Antibody changes at the surface of a DUF2493 protein

An arginine on a short loop, flanked by glycines and a few residues along from a tryptophan, was the landmark of this site. It belonged to the target, a DUF2493 domain-containing protein from Planctomycetota, and the binder was an antibody Fv. Every structure here was modelled, and every verdict came from a computed assessment of the interface, with no affinity measured.

Target sequence: MKTIIAGSRSIARISSRRWDYDQLATILNTAIAESGFKTTEVISGGAGGPDRAGEQWAARNGVPITVIKPDWKLGRGAGLIRNRELAAVGEALIALHDGESTGTQDMIDHMKAAGRPVHVVVLTA

Starting Fv: VH: QVQLVQSGAEVKKPGASVKVSCKGSGYTFTEFFMHWVRQAPGQRLEWIGEIFPAEAVTKYNQKFKGRVTLTVDISASTAYMELSSLRSEDTAVYYCARMDTDGPVMMAFDIWGQGTLVTVSS VL: DVVMTQSPLSLPVTPGEPASISCRSSQSLVDNFGYTGLNWYLQKPGQSPQLLIYGVSNRFSGVPDRFSGSGSGTDFTLKISRVEAEDVGVYYCMQSLQVPLTFGQGTKVEIK

Structure prediction before any mutation:
Amino acid sequence: MKTIIAGSRSIARISSRRWDYDQLATILNTAIAESGFKTTEVISGGAGGPDRAGEQWAARNGVPITVIKPDWKLGRGAGLIRNRELAAVGEALIALHDGESTGTQDMIDHMKAAGRPVHVVVLTA
Amino acid sequence: QVQLVQSGAEVKKPGASVKVSCKGSGYTFTEFFMHWVRQAPGQRLEWIGEIFPAEAVTKYNQKFKGRVTLTVDISASTAYMELSSLRSEDTAVYYCARMDTDGPVMMAFDIWGQGTLVTVSS
Amino acid sequence: DVVMTQSPLSLPVTPGEPASISCRSSQSLVDNFGYTGLNWYLQKPGQSPQLLIYGVSNRFSGVPDRFSGSGSGTDFTLKISRVEAEDVGVYYCMQSLQVPLTFGQGTKVEIK
């Protein structure tokens, strides 16, 4: 299935909670296994943190990647607009959530409203 | 610590230009919009414009049409606001303020610079 | 431009008493994603503005729970349940939905 791997940028930010990419790789491997999703393509939003961890997972596992980045010319809400584009392509979602991110919650809510499988991992410390 | 530190006060004559700097530290500079806001003495806050550093994409308040330019130096984590053809009405404190592209505090200014007084007098 | 109108413009209060500040916008502040782009800032004397409330009712980190925001559409309220001496300053509402971003006139809160 085409799996969106997304999450809160703050998870890898220097100014908030930080997990290095080796730790995120371990967390993501566990999340994919627990989801039961047979991921044959990764759909990524192109951000740092969880999005990048998903791209790295795809590269390590020989899985195709589709990246859809926000068009920041659209301004402050470009990330939310991009999430609609991800939802149009992705069949499932794995989300690494800091518990607070509006963008991550928006992605989760859209996929659930579409009746698509969602697996959420909350990372608060 | 997350900080925005601005350049010092400026005194200018009418018709001159001023360039105010705003250095961000303690965060990933390219993940946040940088906005500029001014406050003339005893007046309300007034938005000047915004820049997204990663792509140098700008939007301006049309009130300043043709007089304001926002730029960034990513390697220095520094934003700049240049205001040209200065008038006495441009005397104000100029602030930089950041706005997150992700997280709970979207569409609001969570960190502000200390302000830069620009005085325009003949 | 979206016009933001605050009332009152001056609000003398006795410490320990509640305070309430109204903000109206000339048009709805709800975006296409259901977010309401209405924020509140406090500018203490001699300081830069600081964020109090974002998205109508969400307290920013470190803001005391005596501050609360409410409202919808075009009509918004900031309340301070028990005013303290440190709460003096000018309160601004701001809309962040449309360019240019616009502020209210400010409400000066002071101890009488």

Antibody residues are marked heavy or light and numbered sequentially along each chain. In the starting model that arginine, target R76, formed a salt bridge with heavy E50, lay against heavy F33 and M99, and hydrogen-bonded to the backbone of light S96 and L97. Heavy F33, F52, E55 and T101 surrounded target W72, while heavy E31 and D100 paired with target R13. Light F33 and Y35 covered the area around target L80. Each mutant was compared with the best design so far, called the parent sequence.

The first change was heavy T28->D, in CDR-H1, where the threonine only grazed target I14. The mutant scored above the starting design and became the parent sequence. The aspartate lay against target R13 and I14 and hydrogen-bonded to the I14 backbone. A short carboxylate probably suited this spot because it could accept a bond from a backbone amide in positively charged surroundings.

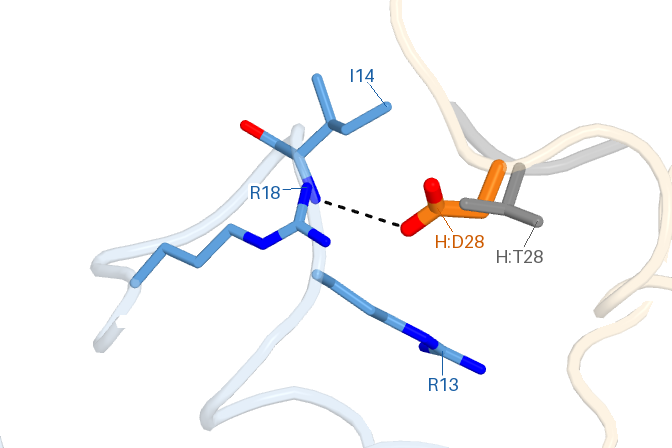
Heavy T28->D beside target R13, I14 and R18, with the old side chain gray, the new one orange and target residues blue. Dashes in these pictures mark polar contacts in a single prediction; the discussion ignores those that don't recur across predictions.

Heavy D28->T/F109->L took that aspartate away from target R13 and I14 and altered a CDR-H3 phenylalanine with no steady target contact. The calculation disfavored the pair. The threonine again barely reached target I14. Undoing the earlier gain was a likely cause, though a separate effect of the leucine could not be excluded.

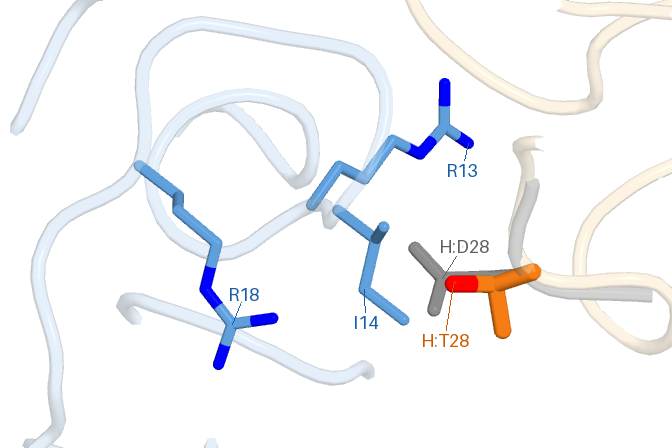
Heavy D28->T with target R13, I14 and R18.

In heavy Y27->N/F52->N, two aromatic residues became asparagines. The tyrosine had brushed target S15, and the phenylalanine had rested on target W72. This mutant scored far below the parent sequence, and its position on the target could not be modelled reliably. It may have lost packing against the tryptophan, support for CDR-H1, or both.

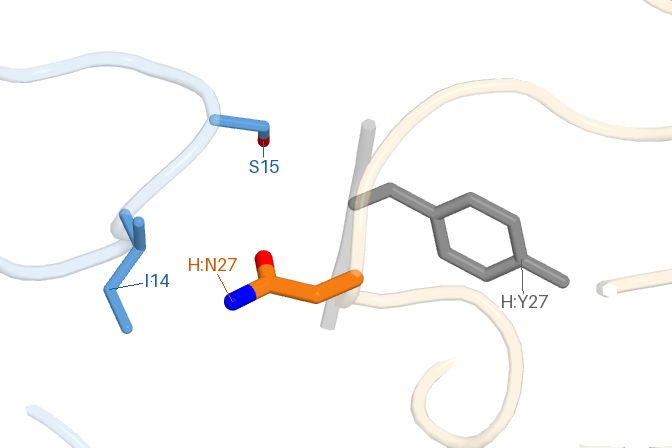
Heavy Y27->N near target I14 and S15.

Heavy V57->Y/P104->Y replaced a CDR-H2 valine lying against target K73 and a CDR-H3 proline lying against target E100. The combination was predicted to destabilize the complex. Heavy Y57 touched target W72 and K73, while heavy Y104 reached target R76, G77 and L80 and bonded through its backbone to target T102. However, heavy D28 lost target I14, and heavy F33 lost target G75. The two large rings may have gained their contacts by displacing the antibody.

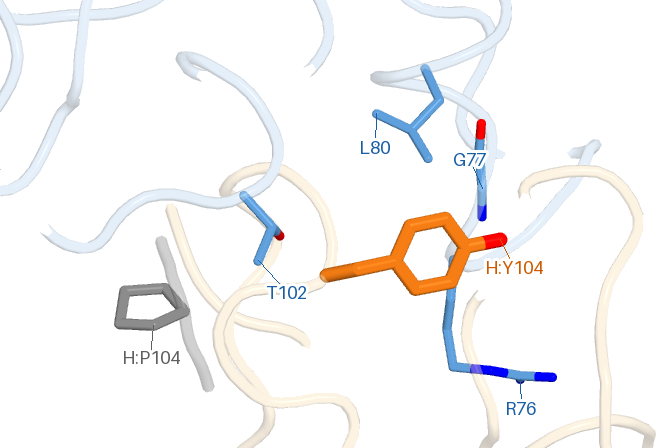
Heavy P104->Y with target R76, G77, L80 and T102, the old binder superposed on the new pose.

Heavy E55->D shortened a CDR-H2 side chain that had leaned on target W72. The change was predicted to be severely damaging, and no trustworthy model of the complex emerged. Since the charge was unchanged, the glutamate's extra reach or its effect on loop shape probably mattered.

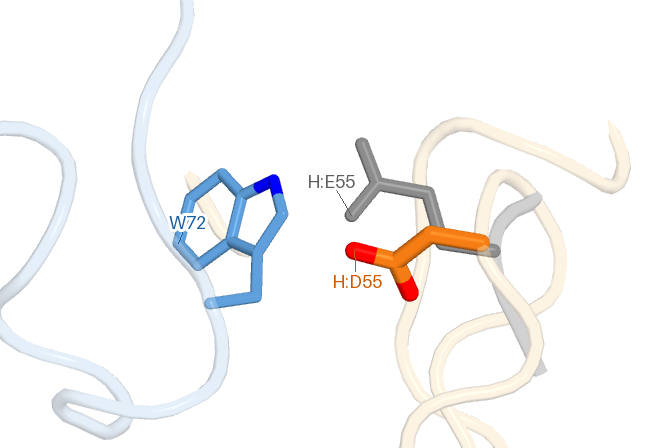
Heavy E55->D next to target W72.

Next came heavy F52->K/D102->S. The phenylalanine had contacted target W72, and the aspartate had lain along target R9, hydrogen-bonding to its backbone and to target S101. The pair was predicted to be tolerated, with no clear gain, and was not kept. The lysine still lay against target W72, presumably through its methylenes, whereas the serine made only glancing contacts. Heavy E31 switched its salt bridge from target R13 to R9 and gained hydrogen bonds, which may have compensated.

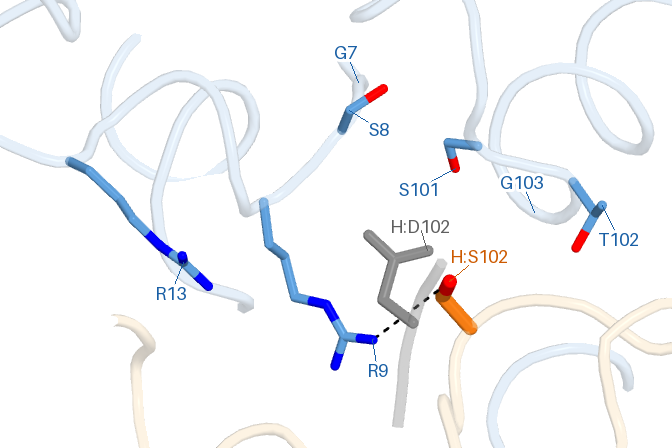
Heavy D102->S among target S8, R9, R13, S101, T102 and G103.

Heavy M107->I put a branched side chain in place of a CDR-H3 methionine that rested against target R76. The mutant scored about level with the parent sequence, which was retained. Isoleucine scarcely reached the arginine, and heavy D28 lost target I14, but light Y35 gained a hydrogen bond to target D106 and heavy P104 met target L80. The gains and losses seem to have balanced.

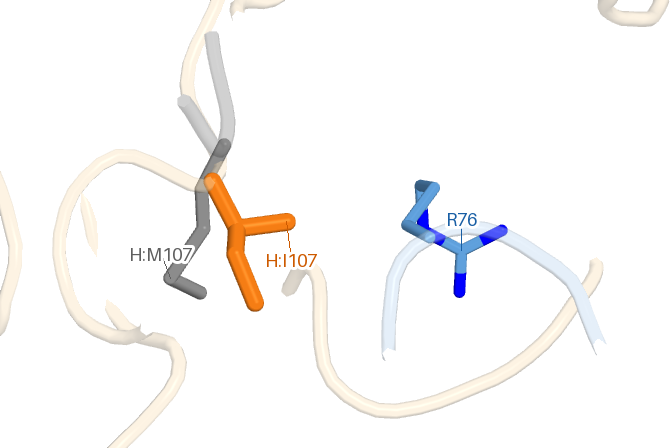
Heavy M107->I beside target R76.

Heavy G103->T/light G37->R gave side chains to two glycines. The heavy one had skimmed target E100, S101 and T102, and the light one had no steady contact. The calculation favored this mutant, and both changes were carried forward. Neither new residue made more than a passing contact, the threonine with target T102 and G103 and the arginine with target L80. Nearby, heavy D102 gained a salt bridge with target R9, and heavy P104 moved from target E100 to L80 and G103. The benefit may have been indirect and could not be assigned to either change.

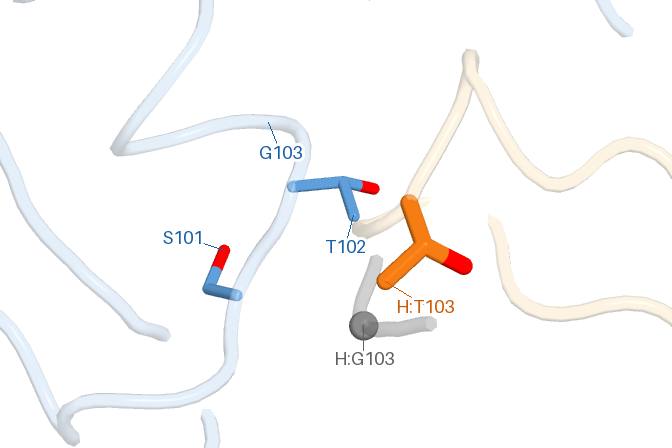
Heavy G103->T with target S101, T102 and G103.

In heavy K59->Y/light L101->Y, the outgoing lysine had lightly touched target K73, L74 and G75, and the leucine had just reached target R76. The mutant was strongly disfavored and could not be placed on the target with confidence. One or both tyrosines may have crowded the loop bearing the arginine.

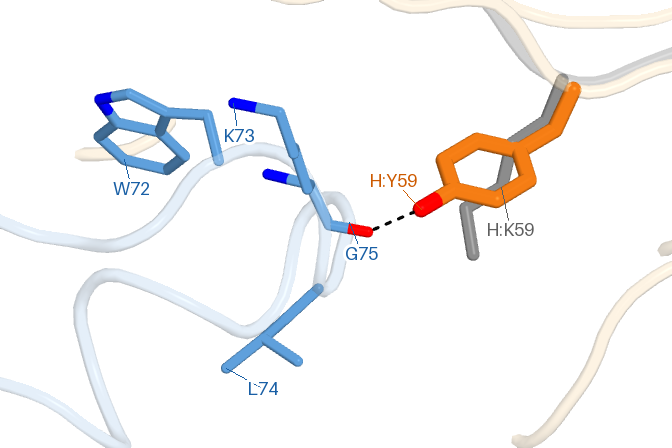
Heavy K59->Y near target W72, K73, L74 and G75.

Heavy D28->Q/M99->R replaced the aspartate against target I14 and the methionine against target R76. These changes were predicted to destabilize the complex greatly, leaving no dependable binding geometry. Repulsion between the new arginine and target R76 was a plausible cause, although the loss of the acid could also have contributed.

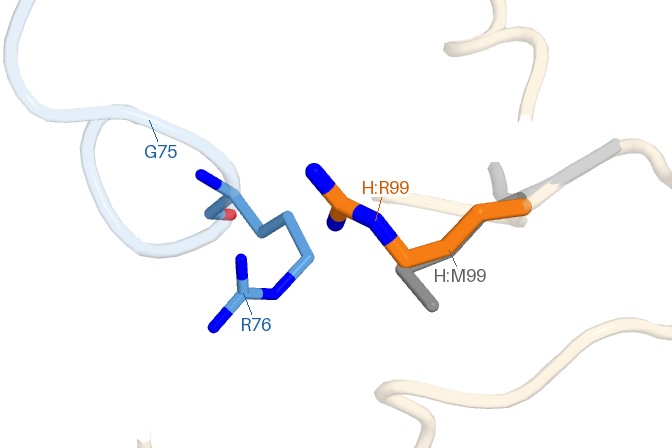
Heavy M99->R with target G75 and R76, the mutant superposed on the earlier design's pose.

Light Y35->L removed a CDR-L1 ring that lay against target L80 and D106 and hydrogen-bonded to the latter. It scored below the parent sequence. Leucine kept only a faint contact with target L80, suggesting that the position needed the tyrosine's reach, its hydroxyl or both.

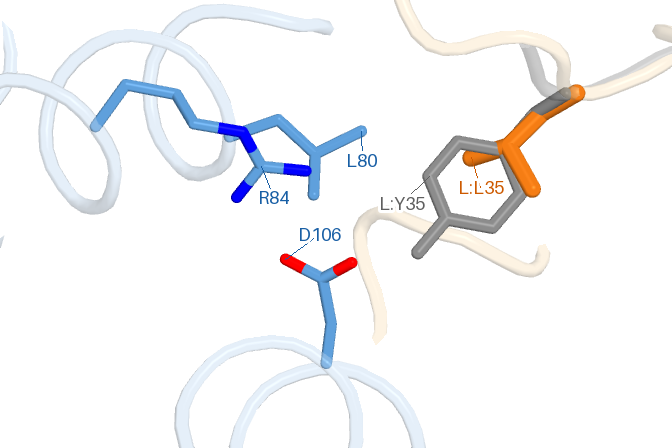
Light Y35->L with target L80, R84 and D106.

Heavy P53->V altered a CDR-H2 proline that had no steady contact with the target. The change was predicted to be advantageous and joined the parent sequence. Valine made no steady contact either, so the contacts did not explain the result. An adjustment of the loop carrying heavy F52 and E55 was one possibility.

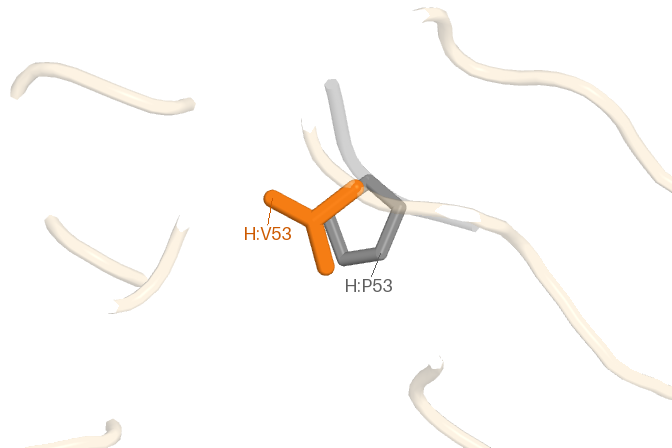
Heavy P53->V, with no target residue close enough to be drawn.

Heavy M107->F/light N32->S exchanged a methionine against target R76 and an asparagine without a steady target partner. The calculation found little difference, and the parent sequence stood. The phenylalanine covered target R76 and G77, while the serine made no lasting contact. Heavy E50 lost its packing against target R76, perhaps offsetting the ring's wider coverage.

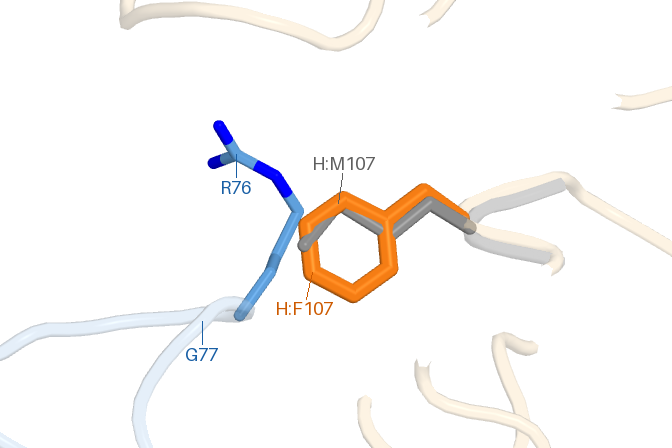
Heavy M107->F beside target R76 and G77.

Heavy T103->G/M107->F restored glycine where threonine had grazed target S101 and T102, and again replaced the methionine against target R76. This mutant scored above the parent sequence and replaced it. The ring now spanned target R76, G77 and L80. Hydrogen bonds returned between heavy K59 and the target K73 backbone, and between heavy D102 and target S101. Glycine may have let CDR-H3 seat the phenylalanine more fully, but neither change was tested alone in this background.

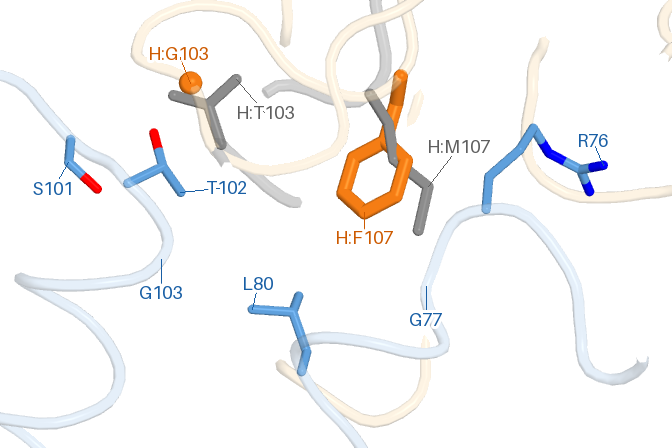
Heavy T103->G/M107->F with target R76, G77, L80, S101, T102 and G103.

That last mutant was the best design overall. It scored far above the start and had a confidently predicted interface. Its net changes were heavy T28->D/P53->V/M107->F and light G37->R.

Final Fv: VH: QVQLVQSGAEVKKPGASVKVSCKGSGYDFTEFFMHWVRQAPGQRLEWIGEIFVAEAVTKYNQKFKGRVTLTVDISASTAYMELSSLRSEDTAVYYCARMDTDGPVMFAFDIWGQGTLVTVSS VL: DVVMTQSPLSLPVTPGEPASISCRSSQSLVDNFGYTRLNWYLQKPGQSPQLLIYGVSNRFSGVPDRFSGSGSGTDFTLKISRVEAEDVGVYYCMQSLQVPLTFGQGTKVEIK

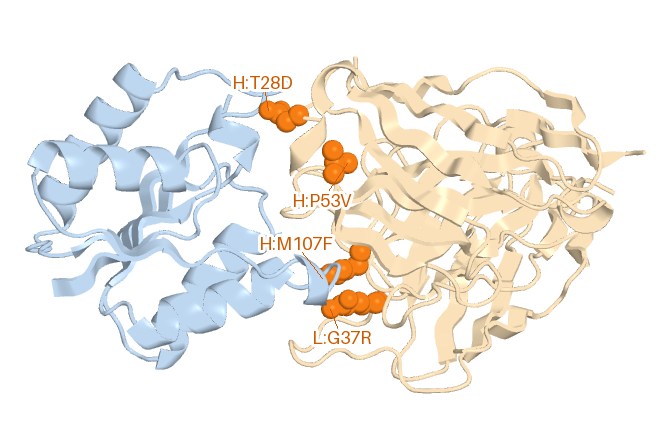
The whole final complex, with the target pale blue, the binder pale orange and side chains that differ from the start as orange spheres.

Taken together, the predictions favored a binder that enclosed target R76 with an acid at heavy 50 and nonpolar side chains at heavy 33, 99 and 107. Phenylalanine at heavy 107 was favored in company with glycine at heavy 103. Target R9 and R13 were best met by acids at heavy 28, 31, 100 and 102, with the clearest evidence for heavy D28. Target W72 was covered by heavy F33, F52 and T101, although lysine was tolerated at heavy 52 in one pairing. In the same loop, the calculation preferred valine at heavy 53 and the full length of glutamate at heavy 55. Around target L80, the best model kept the rings of light F33 and Y35, the tyrosine also bonding to target D106.

The predictions argued against shortening heavy E55 or putting leucine at light 35. Less directly, because these changes came in pairs, they warned against arginine at heavy 99, asparagines at heavy 27 and 52, and added tyrosines around the loop bearing target R76. Positive charge was not excluded everywhere near that arginine, since light R37 sat close to it in the best design, though its own contribution was never isolated.